# A minibinder against the DUF3263 domain-containing protein of Actinorhabdospora filicis

Target sequence: MSLSPLELSVLRFEKAWWKRPGVKEQKIREVFGWTLTQYYQRLNALVERPEAMAAEPRVVRRLQRMRARRMYWQ

Starting design: PGPSVESFEPVAEALRGYGQHEKAVFLDALEAAVGREHFRRLRDPELQANEEIRARLVRIMRRILEQVSSPDELEDAMQQNADELREAIAEA

Predicted complex (target, then binder):
């Protein structure tokens, strides 16, 4: 099954740079109405789905690689 | 746990003011471009003590950061500059 519009928007949100502390958290609240914890819960679930790999393969590969190398973020 | 930005002095200087996710994305792109061997050399005390090589690395990294607005562009720019980065690292 393809991703929902919301799921796709979460995945595509990872295509942007956030150069200052707290800016990403602020934007996540503005765009999604979520805490960082809720955001990363959804993102981590998406990274495992074949539909996410099909939709944004470069994003998913990067996130999977960073997780495997334990390059964690907030 | 992966390497922190603070253990890579030229990287820490170039990324001053960036968020933790962006620092992690940068480190991932850098390692992919130069390879694990060269990437590990960034922690060498001899390299970190070499002001000329450190300044060269910082200049290259800042130039890359000024040109990119996304993680995808960063990955592309790192690959395009991989030879220059490896050369600077090897001089240490």
């Amino acid at each position: 099954m393809s991703l929902s519009p919301l799921e796709l928007s979460v995945l595509r949100f990872e295509k942007a740079w956030w150069k200052r502390p707290g800016v990403k958290e602020q934007k996540i609240r503005e765009v999604f109405g979520w805490t960082l914890t809720q955001y990363y819960q959804r993102l981590n679930a998406l990274v495992e789905r074949p539909e996410a790999m099909a939709a944004e393969p470069r994003v998913v590969r990067r996130l999977q690689r960073m997780r495997a190398r334990r390059m964690y973020w907030q | 746990p992966g390497p922190s930005v603070e253990s890579f002095e030229p990287v820490a200087e170039a990324l001053r003011g960036y968020g933790q996710h962006e620092k992690a994305v940068f480190l991932d792109a850098l390692e992919a471009a130069v390879g694990r061997e060269h990437f590990r050399r960034l922690r060498d005390p001899e390299l970190q003590a070499n002001e000329e090589i450190r300044a060269r690395l910082v200049r290259i990294m800042r130039r890359i950061l000024e040109q990119v607005s996304s993680p995808d562009e960063l990955e592309d720019a790192m690959q395009q500059n991989a030879d220059e980065l490896r050369e600077a690292i090897a001089e240490a």

All structures and outcomes below were computed from a model of the interface, and none was measured.

## Round 1: D76->Y

Changing D76->Y, in binder helix 6, raised predicted affinity. The aspartate had formed a salt bridge with target R58, whereas the tyrosine found no stable partner. Binder D72 also lost its packing and backbone hydrogen bond with target R58 and its salt bridge to R62, while binder V25 began to pack against target W17. That nonpolar contact may have helped, but the contacts did not clearly account for the gain. The variant became the incumbent.

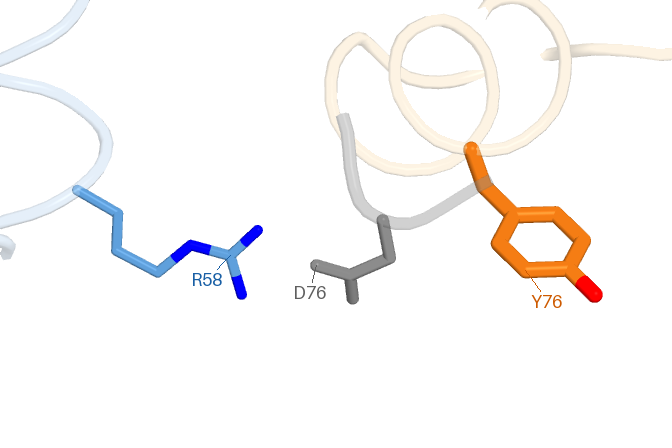
D76->Y near target R58, with the old side chain in gray, the new one in orange and target residues in blue. Here and below, any dashes link polar atoms that lie close in one sampled model; the text follows the consensus of the predictions, so the two can differ.

## Round 2: L27->F/R43->K

The pair L27->F/R43->K, in helices 2 and 3, ranked worse than the incumbent and was dropped. Neither position held a lasting contact with the target before or after. Elsewhere, binder E75 gained a salt bridge to target R65, and binder V68 came away from target W17. Poorer coverage of that tryptophan could have contributed, though the loss could not be assigned to either change.

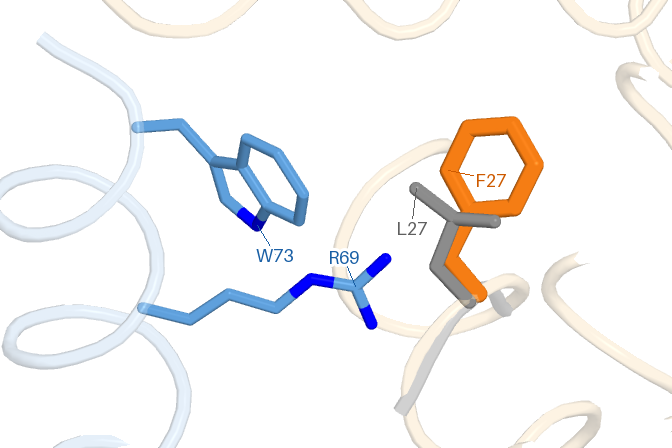
L27->F with target R69 and W73.

## Round 3: E66->Q/P71->E

With E66->Q/P71->E, in helices 5 and 6, computed binding fell sharply, and the incumbent stayed. The backbone of binder E66 had hydrogen-bonded to target K19, and P71 had rested against target K15, A16 and R62. The variant could not be placed reliably on the target. Replacing a compact, rigid proline with a flexible acid may have disturbed the start of helix 6, but the lost charge at 66 could also have mattered.

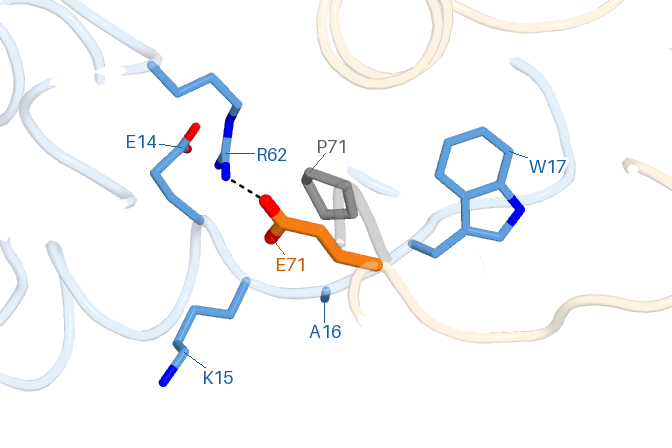
P71->E among target E14, K15, A16, W17 and R62.

## Round 4: A24->E/V68->I

A24->E/V68->I, in helix 2 and the loop before helix 6, gave a predicted gain and became the new incumbent. Binder A24 had only grazed target M66. The longer glutamate lay against target R70 and W73 and formed a salt bridge with R70, while I68 kept the valine's contact with target W17.

More of the binder now engaged the target's C-terminal end: D28 packed against target W73, E31 hydrogen-bonded to it, and R43 hydrogen-bonded to the backbone of target Q74. An acid suited this arginine-rich stretch, and isoleucine offered more nonpolar surface to the tryptophan, so either change or both may have helped.

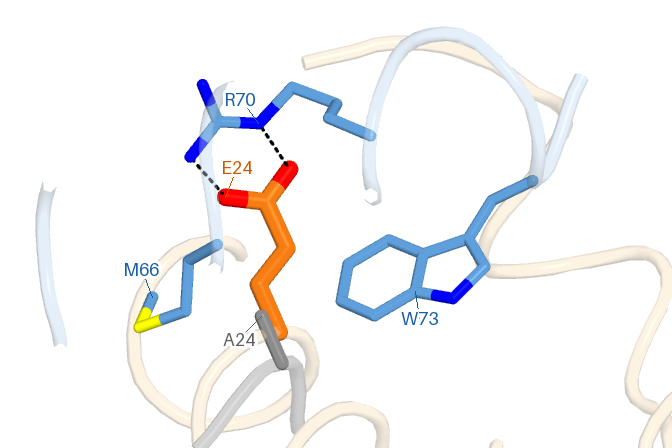
A24->E beside target M66, R70 and W73.

## Round 5: E66->W

The single change E66->W, in helix 5, was predicted to be severely damaging and was not kept. Tryptophan packed against target K19, but the hydrogen bond from the binder's backbone to that lysine disappeared. Binder E24 and L27 also left target W73, and the backbone of D28 lost its bond to target R69. The bulky ring may have shifted the binder as a whole. Both substitutions tried at 66 removed an acid near a target lysine, so charge was another possible factor.

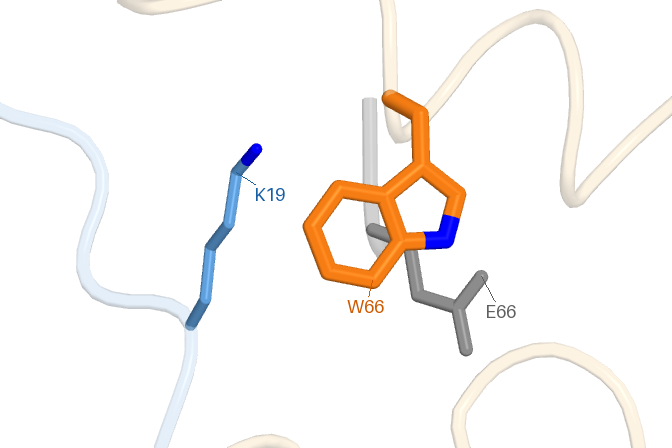
E66->W next to target K19.

## Round 6: R16->F/E22->S

Predicted affinity was far lower for R16->F/E22->S, in the loop before helix 2 and in the helix itself, so the incumbent held. Binder R16 had only brushed target P21, whereas E22 had packed against target W17 and K24 and made a salt bridge with K24. No dependable binding arrangement emerged for the variant. Serine had neither the reach nor the charge for that salt bridge, but the new phenylalanine could have shared in the loss.

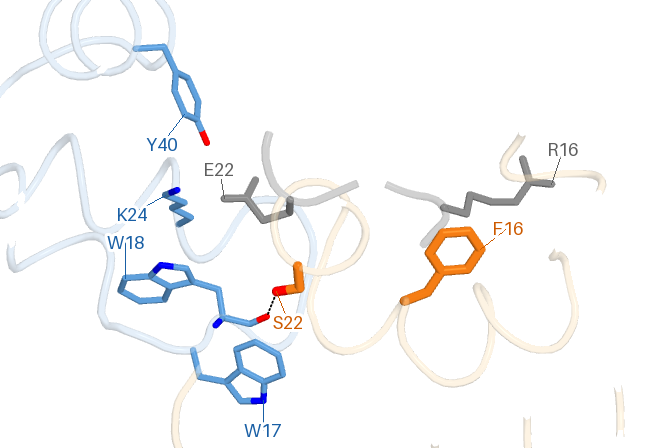
R16->F/E22->S with target W17, W18, K24 and Y40.

## Round 7: L65->F

Computed binding went down with L65->F, in helix 5, and leucine was retained. Phenylalanine kept the contact with target W17 and added one with K19. However, binder Y18 stopped packing against target W17 and gained a hydrogen bond to the backbone of target R20. The larger ring may have crowded the binder side chains that shared W17, an exchange that the added contacts apparently did not repay.

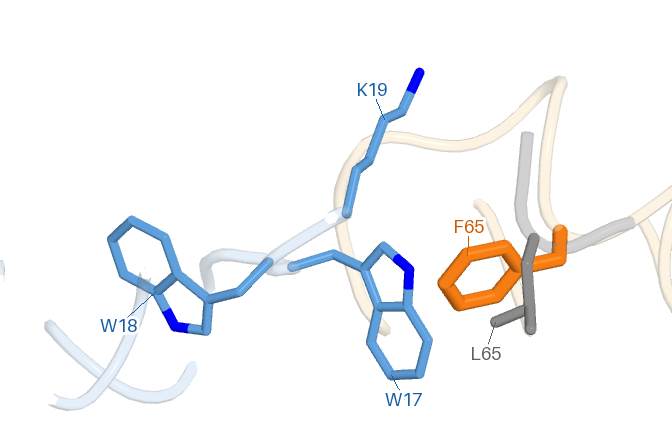
L65->F beside target W17, W18 and K19.

## Round 8: F39->K

F39->K, in helix 3, brought a large predicted loss and was discarded. The phenylalanine had packed against target W73, and the lysine made no persistent contact. Binder E24 lost W73 as well, D28 lost its packing against target R65, and H21 traded packing on target E14 for M66. The likely cost was twofold: W73 lost an aromatic partner, and a positive charge arrived near an already basic part of the target.

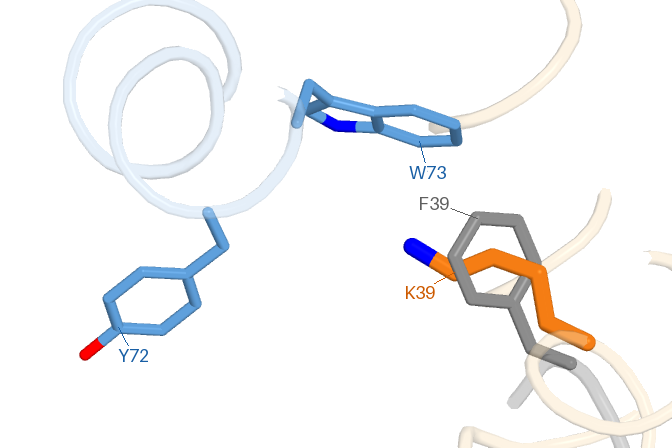
F39->K near target Y72 and W73.

## Round 9: E22->S/F39->M

The combination E22->S/F39->M, in helices 2 and 3, ranked far below the incumbent and went no further. Binder E22 had engaged target W17 and K24, and F39 had met target W73, so the changes touched both ends of the interface. The model could not settle on a complex. Methionine preserved nonpolar character without the flat ring, but its effect was inseparable from that of serine, which had also been present in round 6.

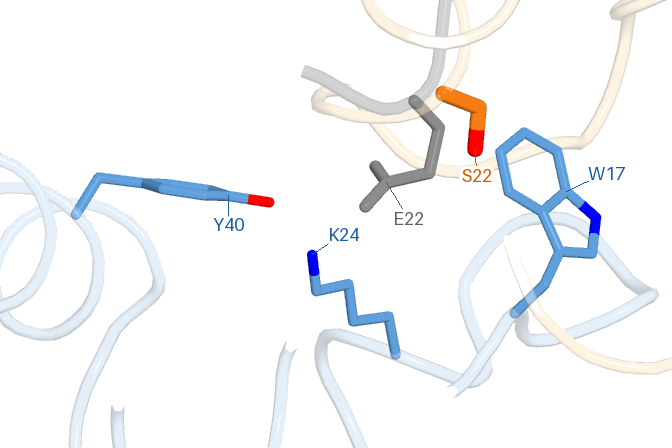
E22->S with target W17, K24 and Y40, the variant laid onto the earlier design's pose.

## Round 10: Y18->E/E22->V

For Y18->E/E22->V, in helix 2 and the loop leading into it, predicted affinity dropped steeply, leaving the incumbent in place. Binder Y18 had packed against target W17 and K19 and hydrogen-bonded to the K19 backbone. Glutamate only skimmed target K19 and P21. V22 touched target W17 and K19 but gave up the salt bridge to K24, and binder H21 moved from target E14 and Y40 toward W18 and K24. Losing both an aromatic ring and a polar partner probably weakened the fit to this loop, in unknown proportions.

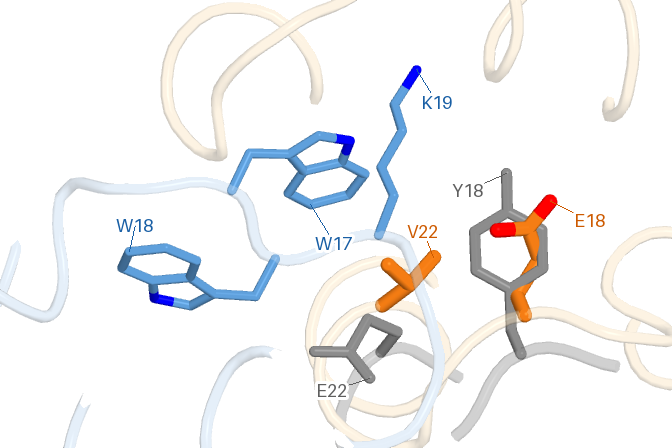
Y18->E/E22->V with target W17, W18 and K19, the old binder laid onto the new pose.

## Round 11: V25->D

A large predicted loss followed V25->D, in helix 2, and the change was rejected. The valine had sat against target W17 and M66, and with aspartate the binder had no well-defined position on the target. A carboxylate between those nonpolar side chains would probably shed water without adequate compensation. Despite the target's many arginines, this spot appeared to need a hydrophobic residue.

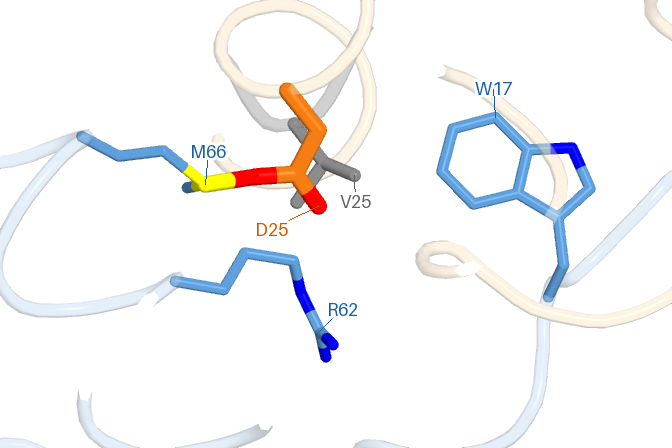
V25->D among target W17, R62 and M66.

## Round 12: A32->E/R59->E

A32->E/R59->E, in helices 2 and 5, was predicted to be advantageous and replaced the incumbent. Binder A32 had scarcely reached target R69. The glutamate packed against target R65 and R69 and formed salt bridges with both, while binder H21 lost its packing against target E14. Position 59 had no regular contact as either residue. The new salt bridges were the most visible explanation, but reversing the charge at 59 may also have improved long-range attraction to the basic target.

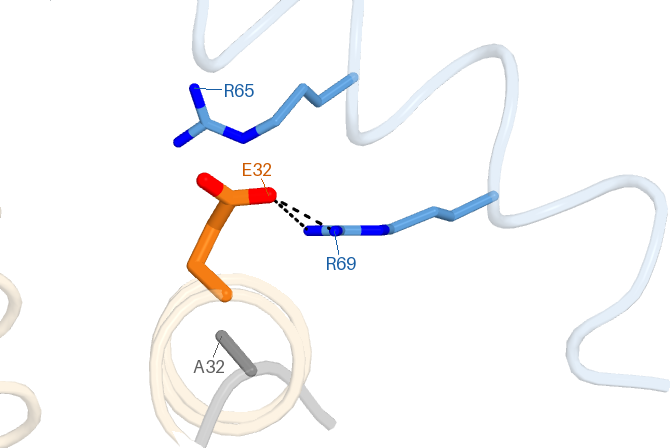
A32->E facing target R65 and R69.

## Round 13: R43->K

On its own, R43->K in helix 3 was predicted to be tolerated, ranking about level with the incumbent, which was kept. Arginine had hydrogen-bonded to the backbone of target W73 and Q74, and lysine retained only the bond to W73. Either long, basic donor seemed adequate here, so the bond to Q74 probably added little. This did not settle round 2, where position 43 had not yet engaged the target.

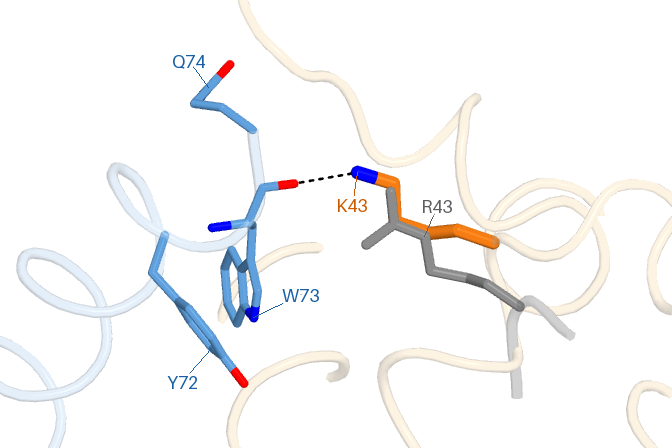
R43->K with target Y72, W73 and Q74.

## Round 14: E22->T/L27->F

Computed binding was essentially unchanged by E22->T/L27->F, both in helix 2, and neither was carried forward. In the incumbent, binder E22 packed against target W17, W18 and K19 and hydrogen-bonded to the backbone of the last two. Threonine kept only the W17 contact, and binder Y18 slipped off W17. F27 packed against target W73, as leucine had.

The glutamate's hydrogen bonds were therefore dispensable in this combination. Threonine may have been an adequate small polar substitute, or phenylalanine may have offset a loss.

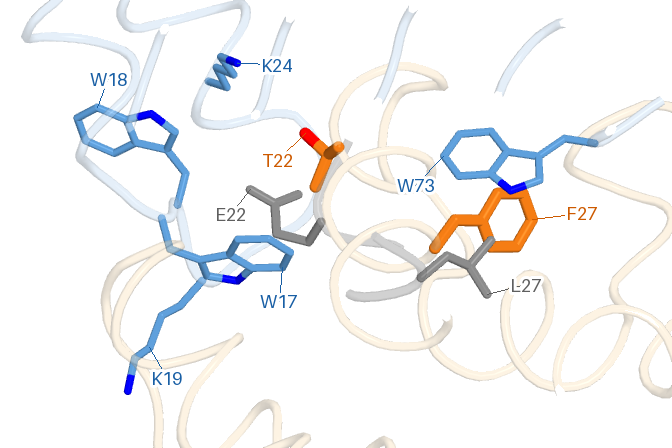
E22->T/L27->F with target W17, W18, K19, K24 and W73.

## Round 15: E22->D/V25->F

E22->D/V25->F, about a turn apart on helix 2, ranked much worse and was set aside. Binder E22 had held the target's W17 to K19 stretch, and V25 had contacted target W17 and M66. The variant yielded no trustworthy model of the complex. Aspartate kept the charge with less reach, and phenylalanine added bulk at the center of the interface. This round alone could not tell those effects apart.

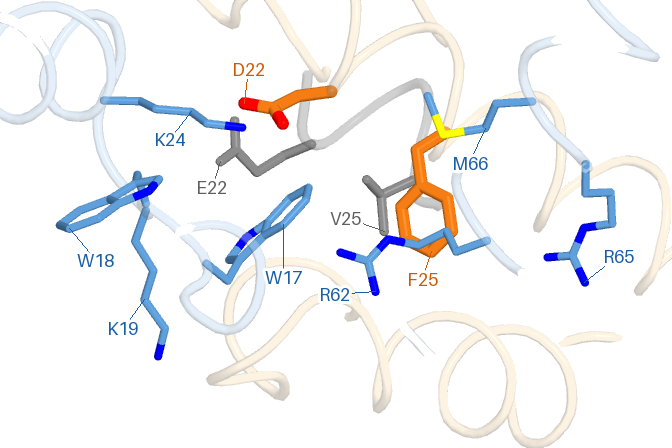
E22->D/V25->F with target W17, W18, K19, K24, R62, R65 and M66.

## Round 16: F8->Y/S70->V

Predicted affinity was much lower with F8->Y/S70->V, both in binder loops, and the incumbent remained. F8 had made only glancing contact with target W73, as had S70 with target K15 and W17. The variant's placement was uncertain, and such slight contacts did not explain so large a loss. An effect on the binder's own fold was conceivable, since a serine just before a helix often caps it and valine cannot.

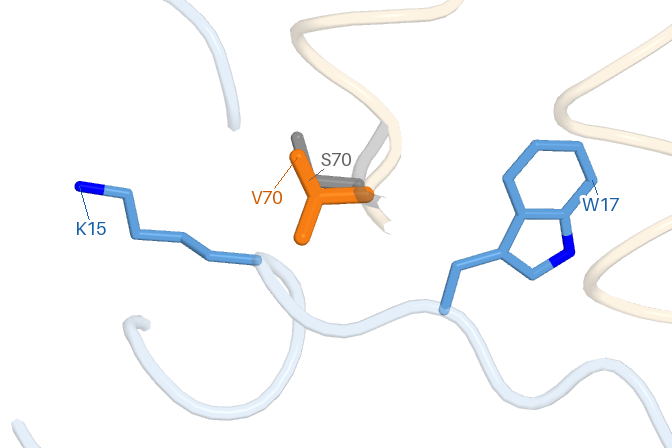
S70->V near target K15 and W17.

## Round 17: E22->L

Taken alone, E22->L in helix 2 was predicted to be highly damaging, so glutamate stayed. Leucine packed against target W17 and K19 but lost W18 and both hydrogen bonds to the target's backbone. Binder P71 gained contact with target W17, while Y18 and L65 lost theirs and D28 left target W73. Because the threonine variant had lost the same hydrogen bonds without a net penalty, their absence was an incomplete explanation. A wholly nonpolar side chain may have fitted poorly beside the polar backbone and disturbed the packing around W17.

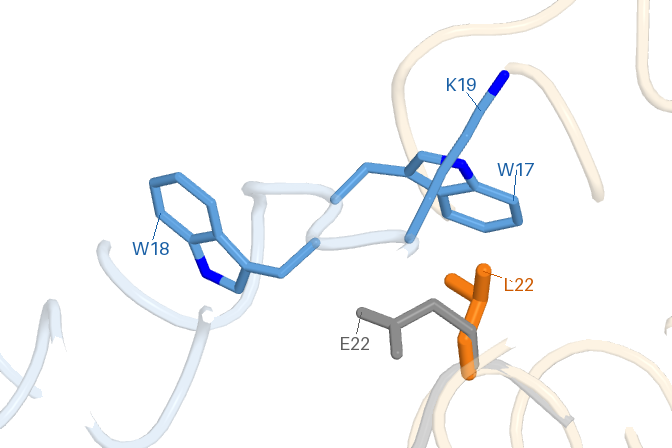
E22->L against target W17, W18 and K19.

## Round 18: E22->I/L27->I

The helix 2 pair E22->I/L27->I sent computed binding far down and was not adopted. I22 still packed against target W17, W18 and K19, though without the hydrogen bonds. I27 lost target W73 and only brushed R69. Binder D28 lost W73 and its backbone bond to target R69, and P71 gained target W17 as Y18 left it. The pattern resembled round 17 and fitted a dislike of nonpolar residues at 22, although the altered branching at 27 may have added to the loss.

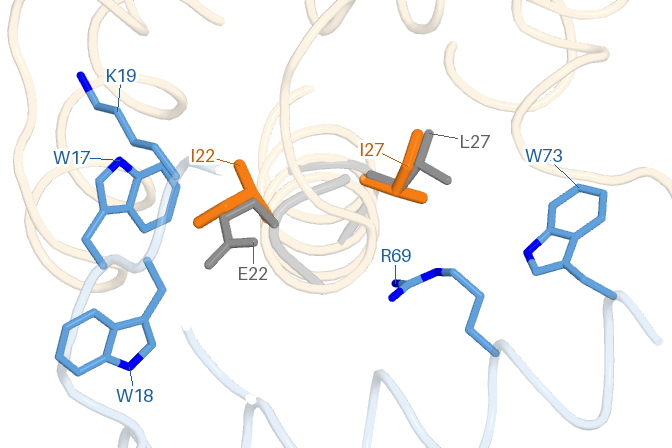
E22->I/L27->I with target W17, W18, K19, R69 and W73.

## Round 19: V25->F

By itself, V25->F in helix 2 ranked far worse than the incumbent and was dropped. The ring kept the valine's contacts with target W17 and M66 and reached L63 too. Binder D72 gained a salt bridge to target R62, while E75 lost one to R58. The extra bulk probably strained a site that suited a small hydrophobic residue. This change could have been enough to cause the loss in round 15, leaving the effect of aspartate at 22 unresolved.

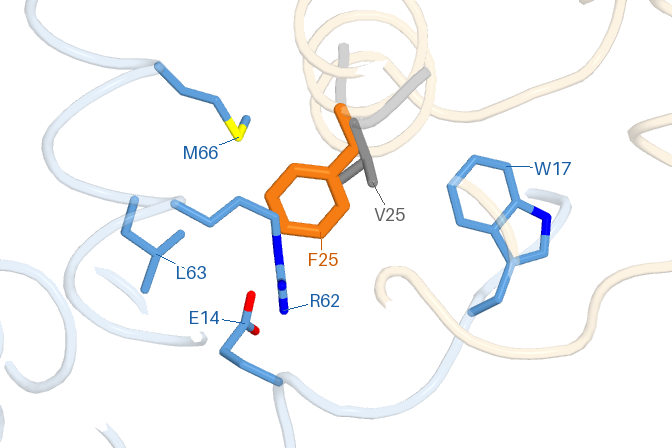
V25->F among target E14, W17, R62, L63 and M66.

## The final design

The best design was the incumbent from round 12, carrying A24->E/A32->E/R59->E/V68->I/D76->Y. It ranked far better than the starting design, and its interface was predicted with confidence.

Final sequence: PGPSVESFEPVAEALRGYGQHEKEVFLDALEEAVGREHFRRLRDPELQANEEIRARLVEIMRRILEQISSPDELEYAMQQNADELREAIAEA

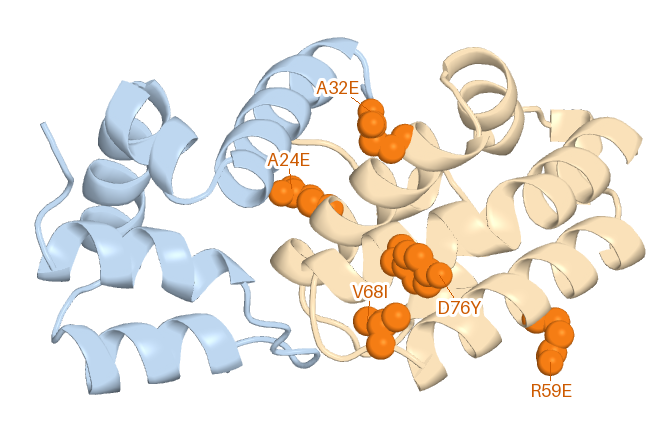
The whole final complex, with the target in pale blue, the binder in pale orange and the side chains that differ from the start as orange spheres.

## What the predictions favored for this target

The predictions favored closely fitted nonpolar packing around two target tryptophans. Target W17 was surrounded by binder Y18, E22, V25, L65, I68 and L74. Position 25, which also met target M66, did best small and hydrophobic, and leucine ranked above phenylalanine at 65. Target W73 was covered by binder L27, D28 and F39, with the aromatic ring at 39 preferred and either arginine or lysine at 43 bonding to its backbone.

Along the target's arginine-rich helix, the favored partners were acids: binder E24 for target R70, D28 and E32 for R65 and R69, E31 for R69, D72 for R58, and E75 for R58, R62 and R65. The glutamates at 24 and 32 each arrived with a second change, so their individual worth remained inferred. Not every salt bridge helped, as tyrosine ranked above aspartate at 76. Beside the target's W17 to K19 loop, glutamate was the best-supported choice at binder position 22, with threonine tolerated in one pairing.

The predictions argued against charge or bulk at binder position 25, lysine at 39, tryptophan at 66 and a purely nonpolar side chain at 22. Serine at 22 and substitutions at 8, 16, 18, 70 and 71 appeared only in pairs with large predicted losses, and so warranted caution without being individually ruled out.